Interviewer: The target is an acyl carrier protein from an unclassified Paenibacillus, with this sequence: MSHNVEEQIGLIVKESLGLDAVPCASEKDAPLKQYGMDSVAMIRMAVAVEKCFRLKFKGRDLLEKNFATIAAIEKLVWIKLEDAAAVKSAAGGGFE

The starting antibody Fv is: VH: EVQLVQSGAEVKKPGESLKISCKGSGYTFTFYYIGWVRQMPGKGLEWMGIINTSNSGTRYSPSFQGQVTISADKSISTAYLQWSSLKASDTAMYYCARLREPGWPARFWGQGTLVTVSS VL: DIVMTQSPDSLAVSLGERATINCKSSQSLYKSTYQTNFLAWYQQKPGQPPKLLIYWADTRASGVPDRFSGSGSGTDFTLTISSLQAEDVAVYYCQQGYSSPLTFGQGTKVEIK

The predicted pose of the binder on its target:
Amino acid sequence: MSHNVEEQIGLIVKESLGLDAVPCASEKDAPLKQYGMDSVAMIRMAVAVEKCFRLKFKGRDLLEKNFATIAAIEKLVWIKLEDAAAVKSAAGGGFE
Amino acid sequence: EVQLVQSGAEVKKPGESLKISCKGSGYTFTFYYIGWVRQMPGKGLEWMGIINTSNSGTRYSPSFQGQVTISADKSISTAYLQWSSLKASDTAMYYCARLREPGWPARFWGQGTLVTVSS
Amino acid sequence: DIVMTQSPDSLAVSLGERATINCKSSQSLYKSTYQTNFLAWYQQKPGQPPKLLIYWADTRASGVPDRFSGSGSGTDFTLTISSLQAEDVAVYYCQQGYSSPLTFGQGTKVEIK
Repeated sequence: MSHNVEEQIGLIVKESLGLDAVPCASEKDAPLKQYGMDSVAMIRMAVAVEKCFRLKFKGRDLLEKNFATIAAIEKLVWIKLEDAAAVKSAAGGGFE
Repeated sequence: EVQLVQSGAEVKKPGESLKISCKGSGYTFTFYYIGWVRQMPGKGLEWMGIINTSNSGTRYSPSFQGQVTISADKSISTAYLQWSSLKASDTAMYYCARLREPGWPARFWGQGTLVTVSS
Repeated sequence: DIVMTQSPDSLAVSLGERATINCKSSQSLYKSTYQTNFLAWYQQKPGQPPKLLIYWADTRASGVPDRFSGSGSGTDFTLTISSLQAEDVAVYYCQQGYSSPLTFGQGTKVEIK
């Protein structure tokens, strides 16, 4: 099941950077700048990630370091998904 | 929304069997691992093992290998921890926790199941 | 197995003062693929499950007050409570996520002096 997140990020990276193929698992830590990542591509990629995972990024999420590699994007997606779940739990209860 | 609800407290005698449960709700159960943590009275936390809920693959910490069985029934979004023959030393609080991947942070935990084993 | 050693075992701190808890692992927790140390901090109060405070050594979980911070890398990590509050009385555990089996430190009890 974690495969689906990695596969979707791979497809987004391929399309956003115009690559011939989806980057393989051994390339998760390869700097995306080597594939032509720039500020415009990063924003395009961020929008695609938001749409794919039904997330909303804030300004502080849109840092170059968060989109520097596929692994970095996986971490960001995990953070946003976990935060969304936690906010729902907190809103449902004012627990001590 | 995300909840892990564990079965109730148990009072048992040595030699009895026991199966305790952890039911996940508010998320897709098979997308996450479930791990079990033991806490003996007055002691720290110990990971016992984890299960991949989609394929039932398990990994046990060495001191728990062969001592307990971790299983899951994905049709009812439930993970289990079971003993074939309880010992007094199994007296502890047992927690389940949800993990996206082995070793990634555990944000959601069950409330705990107290197991007391005494003659 | 990766051994996690916390110091001190217990700590008494006056309200409003800084509490510092150290955690040392028997091997590096850094994964270059993620450029991240796989070290988490949990808080546990009596009768409650552990609560995630800090993950990946220095990232505060959502809903955790700003007074909690994590630092360190490799084998040496620190949890700092910059201004201790009454509700921070708890046992704190570090935990490595680098390799199976996952392991906790022995815990540090924090009390008000």

Designer: All structures and binding outcomes here are computational predictions, and none has been measured.

Interviewer: The first round is H:Thr30His in CDR-H1, numbering sequentially along each chain, with H: and L: marking the antibody's heavy and light chains. What happens?

Designer: It is predicted to be harmless, but no gain, so the starting design remains the parent, the best so far. Neither threonine nor histidine keeps a contact with the target, although elsewhere the H:Val2 backbone gains a hydrogen bond to target Ser89.

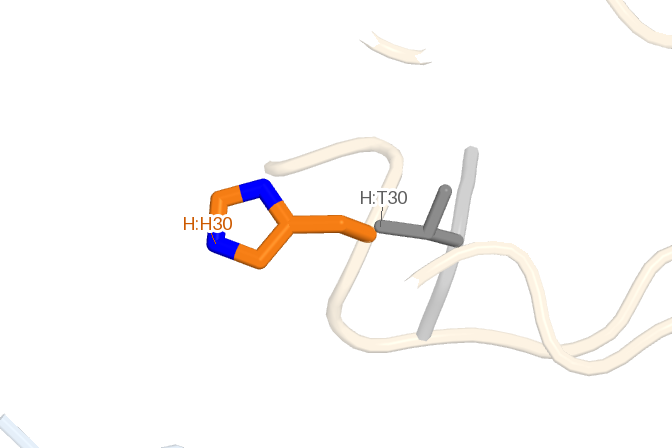
H:Thr30His is shown with the old side chain gray and the new one orange; target residues, blue in these close-ups, are too distant to appear. Each close-up shows one of several predicted models, with close polar atoms joined by dashes; the text counts only contacts that most of the models share.

Interviewer: What about H:Thr30Glu?

Designer: Predicted affinity is about the same, and the parent stays. Glutamate also finds no lasting partner on the target, which may be why its charge matters so little.

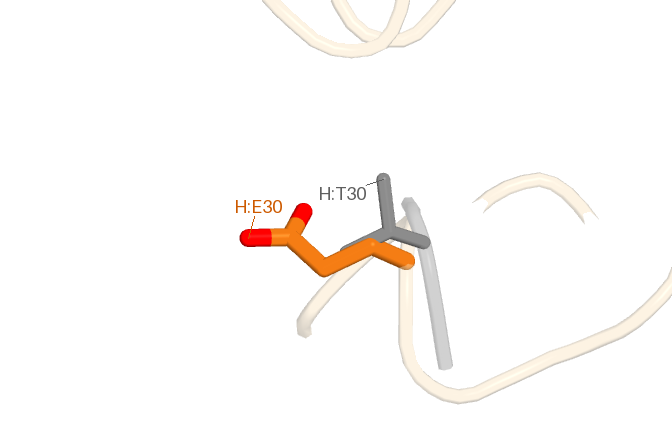
H:Thr30Glu is shown with no target residue near enough to draw.

Interviewer: And H:Thr30His together with H:Ser54Asn, in CDR-H2?

Designer: The pair is expected to help, and it becomes the parent. Neither position holds a target contact before or after, but H:Arg100 gains a hydrogen bond to the backbone of target His3, and L:Thr33 settles against target Lys28. The effect therefore looks indirect. Histidine alone is neutral, so either the asparagine or the combination may be responsible.

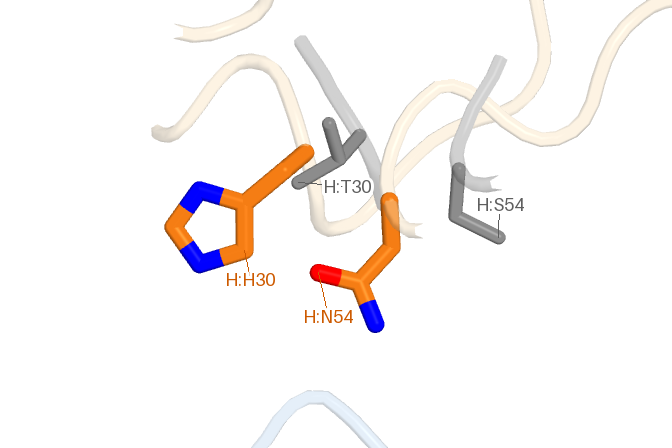
H:Thr30His and H:Ser54Asn are shown with no target residue in range.

Interviewer: How does H:Phe108Trp fare, in CDR-H3?

Designer: It is computed to be unfavorable and is dropped. Tryptophan keeps phenylalanine's packing against target Ala85 and Ala86 and adds a hydrogen bond to target Glu82. However, H:Arg107 loses contact with target Ala86, and H:Phe31 with target Ser2. The larger ring may disturb this parent's fit.

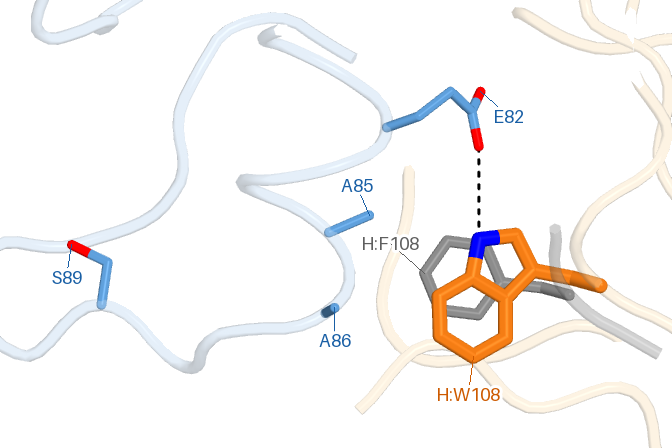
H:Phe108Trp is shown beside target Glu82, Ala85, Ala86 and Ser89.

Interviewer: What does L:Tyr55Leu do, in the light-chain framework?

Designer: It is predicted to be severely damaging, so tyrosine stays. Its ring lies against Trp78 and Ile79 on a target helix, whereas the leucine variant cannot be placed reliably on the target. Leucine is hydrophobic too, which suggests that tyrosine's reach, flat face or hydroxyl matters here.

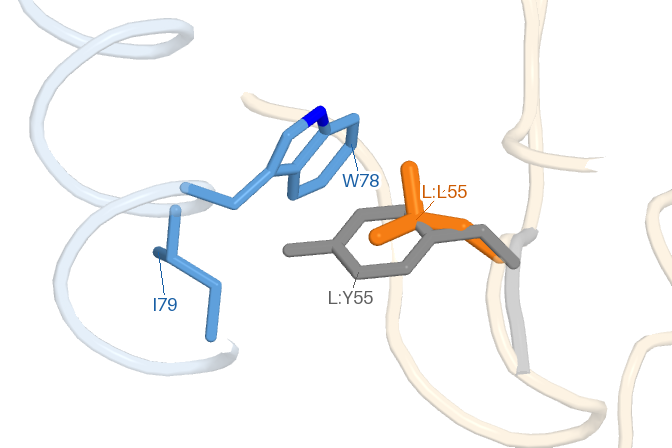
L:Tyr55Leu is overlaid on the parent's pose, with target Trp78 and Ile79.

Interviewer: Back in CDR-H3, what about H:Glu101Gln?

Designer: Predicted affinity is lower, and the parent is unchanged. Glutamate has no persistent target contact, and glutamine only grazes target Glu74, while L:Thr36 gains packing against target Lys75. These contacts do not explain the loss.

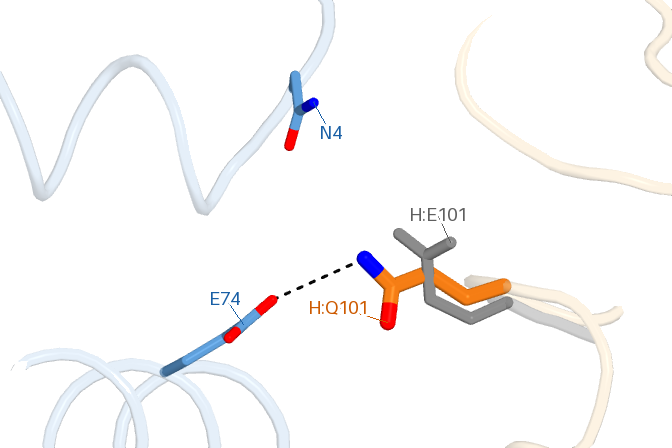
H:Glu101Gln is shown with target Asn4 and Glu74.

Interviewer: And next door, H:Arg100Phe?

Designer: This mutation is predicted to be advantageous and is carried forward. Arginine hydrogen-bonds to the backbone of target His3 and rests on target Trp78. Phenylalanine gives up that bond and packs against target Val5, Val77 and Trp78, a hydrophobic patch between helices that plausibly suits a nonpolar ring better than a charged group.

CDR-H1 adjusts too. H:His30 meets target Ser2, and H:Phe31 trades target Met1 and Ser2 for packing against Asn4 and a backbone-to-backbone hydrogen bond with Val5. Meanwhile, L:Thr36 loses its hydrogen bond to target Lys75.

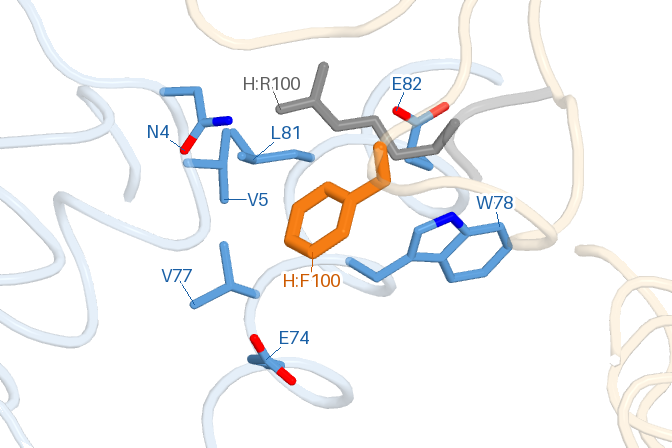
H:Arg100Phe is shown among target residues including Val5, Val77 and Trp78.

Interviewer: This round combines H:Tyr33Met in CDR-H1 with L:Tyr34Ala in CDR-L1. What is the result?

Designer: Together they are expected to hurt badly, and neither is kept. In the parent, H:Tyr33 only brushes target Asn4. L:Tyr34 hydrogen-bonds to target Lys28 and Glu74, packs against Ala71 and Lys75, and makes a backbone hydrogen bond to Lys75. The variant has no dependable bound arrangement. Losing the light-chain tyrosine seems the likelier cause, but the mutations are not separated.

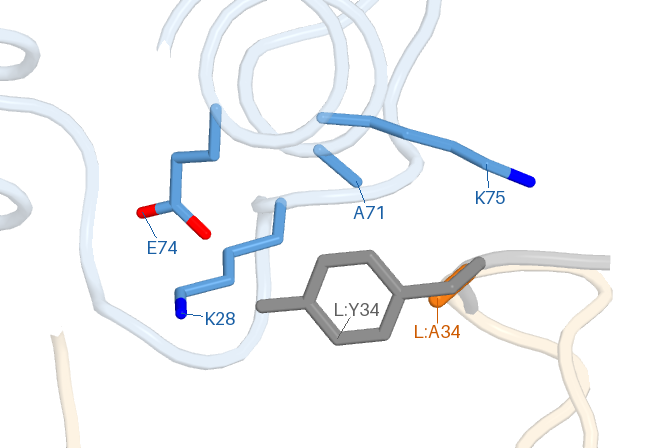
L:Tyr34Ala is shown with target Lys28, Ala71, Glu74 and Lys75.

Interviewer: What does H:Glu101Gln do on the current parent?

Designer: Here it is computed to be favorable, and it joins the parent. With H:Phe100 in place, glutamate forms a salt bridge with target Lys28 but also lies close to the negative charges of target Glu6 and Glu74. Glutamine keeps the packing against Glu6 and hydrogen-bonds to Lys28 and Glu74, while H:Phe100 gains contact with Glu74.

A neutral amide probably relieves repulsion while still serving polar partners. In the earlier parent the glutamate is not engaged with this acidic patch, so there is presumably little repulsion to relieve.

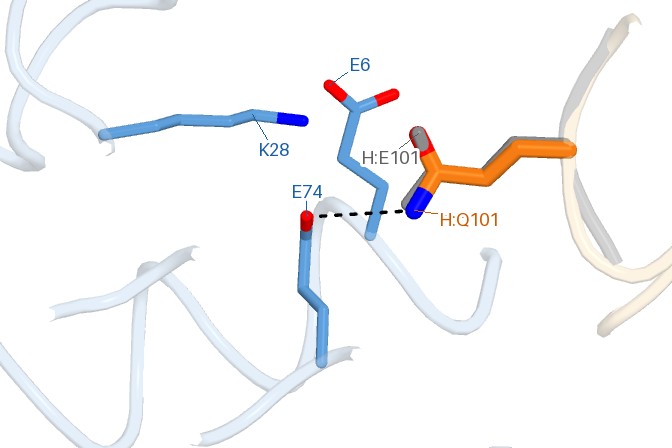
H:Glu101Gln is shown with target Glu6, Lys28 and Glu74.

Interviewer: How about H:Arg98His with H:Phe100Ala, both in CDR-H3?

Designer: Predicted affinity is far lower, so the parent stands. Histidine loses arginine's salt bridge to target Glu82. Alanine barely reaches target Trp78, where phenylalanine also covers Val5, Glu74 and Val77. Other contacts go as well, including H:Tyr32 against target Val5 and the H:Pro105 backbone bond to target Trp78. Both the missing charge pair and the uncovered patch could contribute.

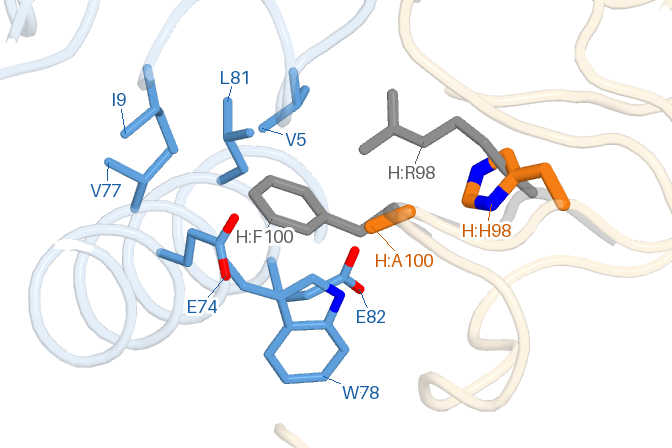
H:Arg98His and H:Phe100Ala are shown with target residues including Val5, Val77, Trp78 and Glu82.

Interviewer: What comes of H:Asn52Gln, in CDR-H2?

Designer: It is predicted to be tolerated, without enough change to be kept. Asparagine skims target Asn4, and the longer glutamine skims Glu7 as well. H:Asn54 exchanges its bond to target Ser2 and packing against His3 for a hydrogen bond to Glu7, and L:Lys51 meets target Phe95. The gains and losses seem to balance.

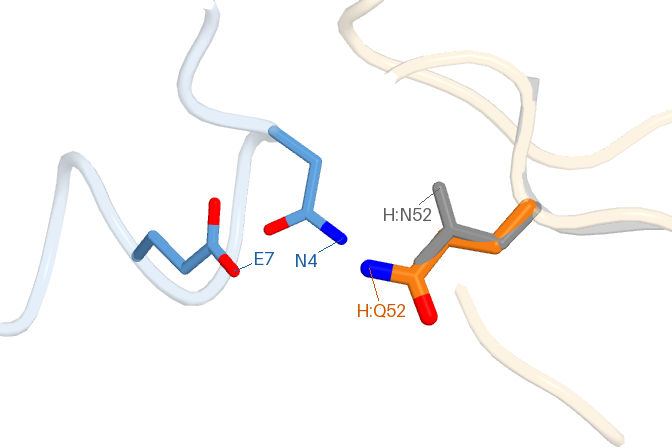
H:Asn52Gln is shown near target Asn4 and Glu7.

Interviewer: And H:Tyr32Glu in CDR-H1, paired with H:Arg98Ala?

Designer: That combination is predicted to be harmful and is set aside. Tyrosine's packing against target Val5 gives way to glutamate touching target Asn4 and bonding to its backbone, while alanine loses the salt bridge to target Glu82. The antibody shifts: H:His30 moves from target Ser2 to Phe53 and Leu81, and H:Phe31 loses its backbone bond with target Val5. Neither mutation can be blamed alone.

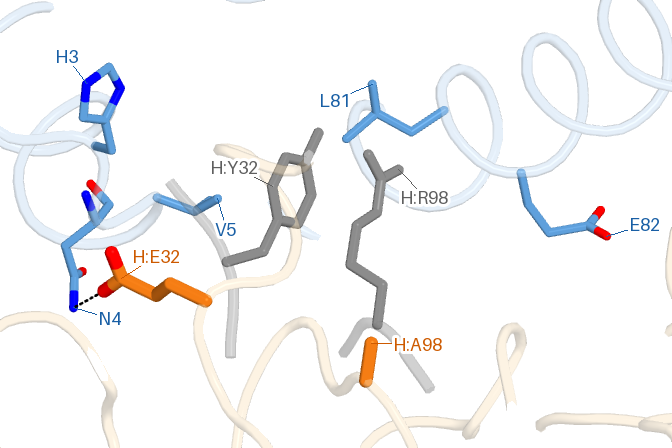
H:Tyr32Glu and H:Arg98Ala are shown with target His3, Asn4, Val5, Leu81 and Glu82.

Interviewer: What does H:Phe108Trp do on the current parent?

Designer: This time it is computed to be neutral, and phenylalanine stays. Packing against target Glu82, Ala85 and Ala86 is replaced by a hydrogen bond to Glu82, apparently an even trade. In neither parent does that bond bring a predicted gain.

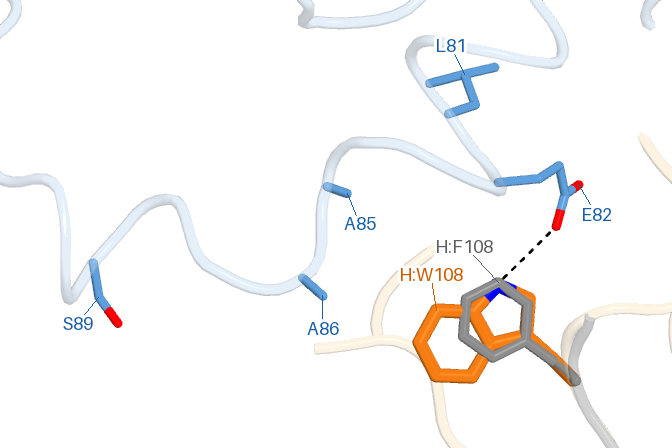
H:Phe108Trp is shown with target Leu81, Glu82, Ala85, Ala86 and Ser89.

Interviewer: How does H:Phe100Ile compare?

Designer: Predicted affinity hardly changes, so the parent is retained. Isoleucine still packs against target Val5 and Trp78, though not Glu74 or Val77. H:Arg98 gains a hydrogen bond to the backbone of target Leu81, while H:Phe31 loses target Gln8 and H:Gln101 loses its bond to target Lys28. Hydrophobic bulk appears to be enough here, even without a ring.

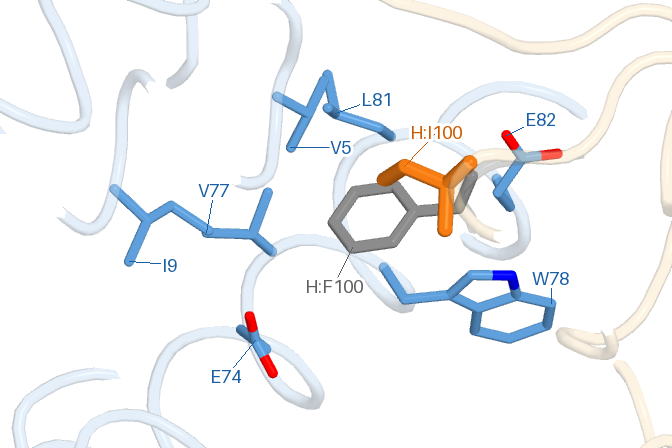
H:Phe100Ile is shown among target residues including Val5, Glu74, Val77 and Trp78.

Interviewer: What about H:Asn52Arg?

Designer: It is expected neither to help nor to hurt, and is not adopted. A glancing contact with target Asn4 becomes a salt bridge with target Glu7. As with glutamine here, H:Asn54 turns to Glu7 at the expense of its bond to target Ser2 and packing against His3. That exchange, or the cost of taking charges out of water, may offset the bridge.

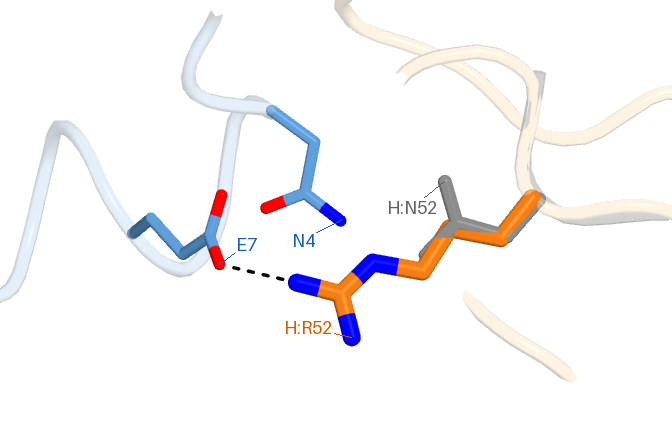
H:Asn52Arg is shown near target Asn4 and Glu7.

Interviewer: And H:Phe31Ser in CDR-H1, together with H:Gln101His?

Designer: The pair is computed to be unfavorable and is not kept. Phenylalanine lies against target Asn4, Val5, Gln8 and Phe53 and shares a backbone bond with Val5, whereas the small serine makes only faint contact with target His3, Asn4 and Val5. Histidine stays against target Glu6 but lacks glutamine's bonds to Lys28 and Glu74. H:Asn54 and H:Lys74 also lose hydrogen bonds to target Ser2. Either mutation, or both, could account for the decline.

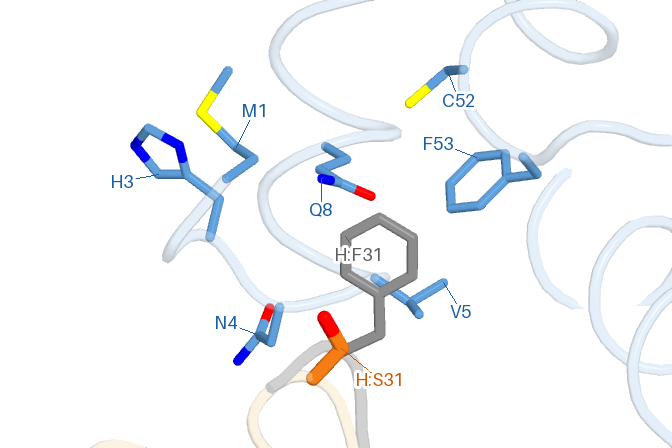
H:Phe31Ser is shown with target residues including Asn4, Val5, Gln8 and Phe53.

Interviewer: Which design comes out best overall?

Designer: The one carrying H:Thr30His, H:Ser54Asn, H:Arg100Phe and H:Glu101Gln. Its predicted affinity is far higher than the starting design's, and its interface is modelled with confidence.

Its sequence is: VH: EVQLVQSGAEVKKPGESLKISCKGSGYTFHFYYIGWVRQMPGKGLEWMGIINTNNSGTRYSPSFQGQVTISADKSISTAYLQWSSLKASDTAMYYCARLFQPGWPARFWGQGTLVTVSS VL: DIVMTQSPDSLAVSLGERATINCKSSQSLYKSTYQTNFLAWYQQKPGQPPKLLIYWADTRASGVPDRFSGSGSGTDFTLTISSLQAEDVAVYYCQQGYSSPLTFGQGTKVEIK

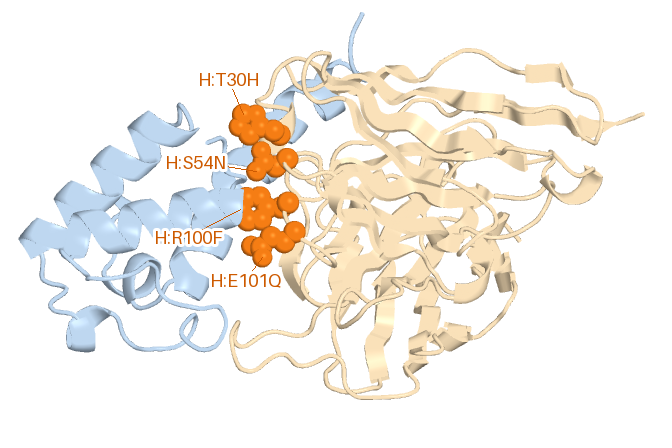
The whole final complex is shown with the target pale blue, the antibody pale orange, and side chains that differ from the start as orange spheres.

Interviewer: So what does this target want from a binder?

Designer: The predictions favor hydrophobic cover around target Trp78, supplied by H:Phe100, H:Trp104, H:Pro105, L:Tyr55 and L:Trp56. At H:100, phenylalanine or isoleucine suits the patch between target Val5 and Trp78. With phenylalanine there, neutral glutamine is favored at H:101, among target Glu6, Lys28 and Glu74.

Around that core, they favor keeping the H:Phe31 ring against target Val5 and Phe53, the positive H:Arg98 opposite target Glu82, and L:Tyr34 bonded to target Lys28 and Glu74, though this evidence comes from paired mutations. H:His30 and H:Asn54 are favored together and end up beside target Ser2.

They argue against leucine at L:55, a return to arginine at H:100, and cutting well-packed rings down to small side chains. Extra polar contacts from H:52 or H:108 bring no predicted benefit, and a mutation's value can change once its neighbor does.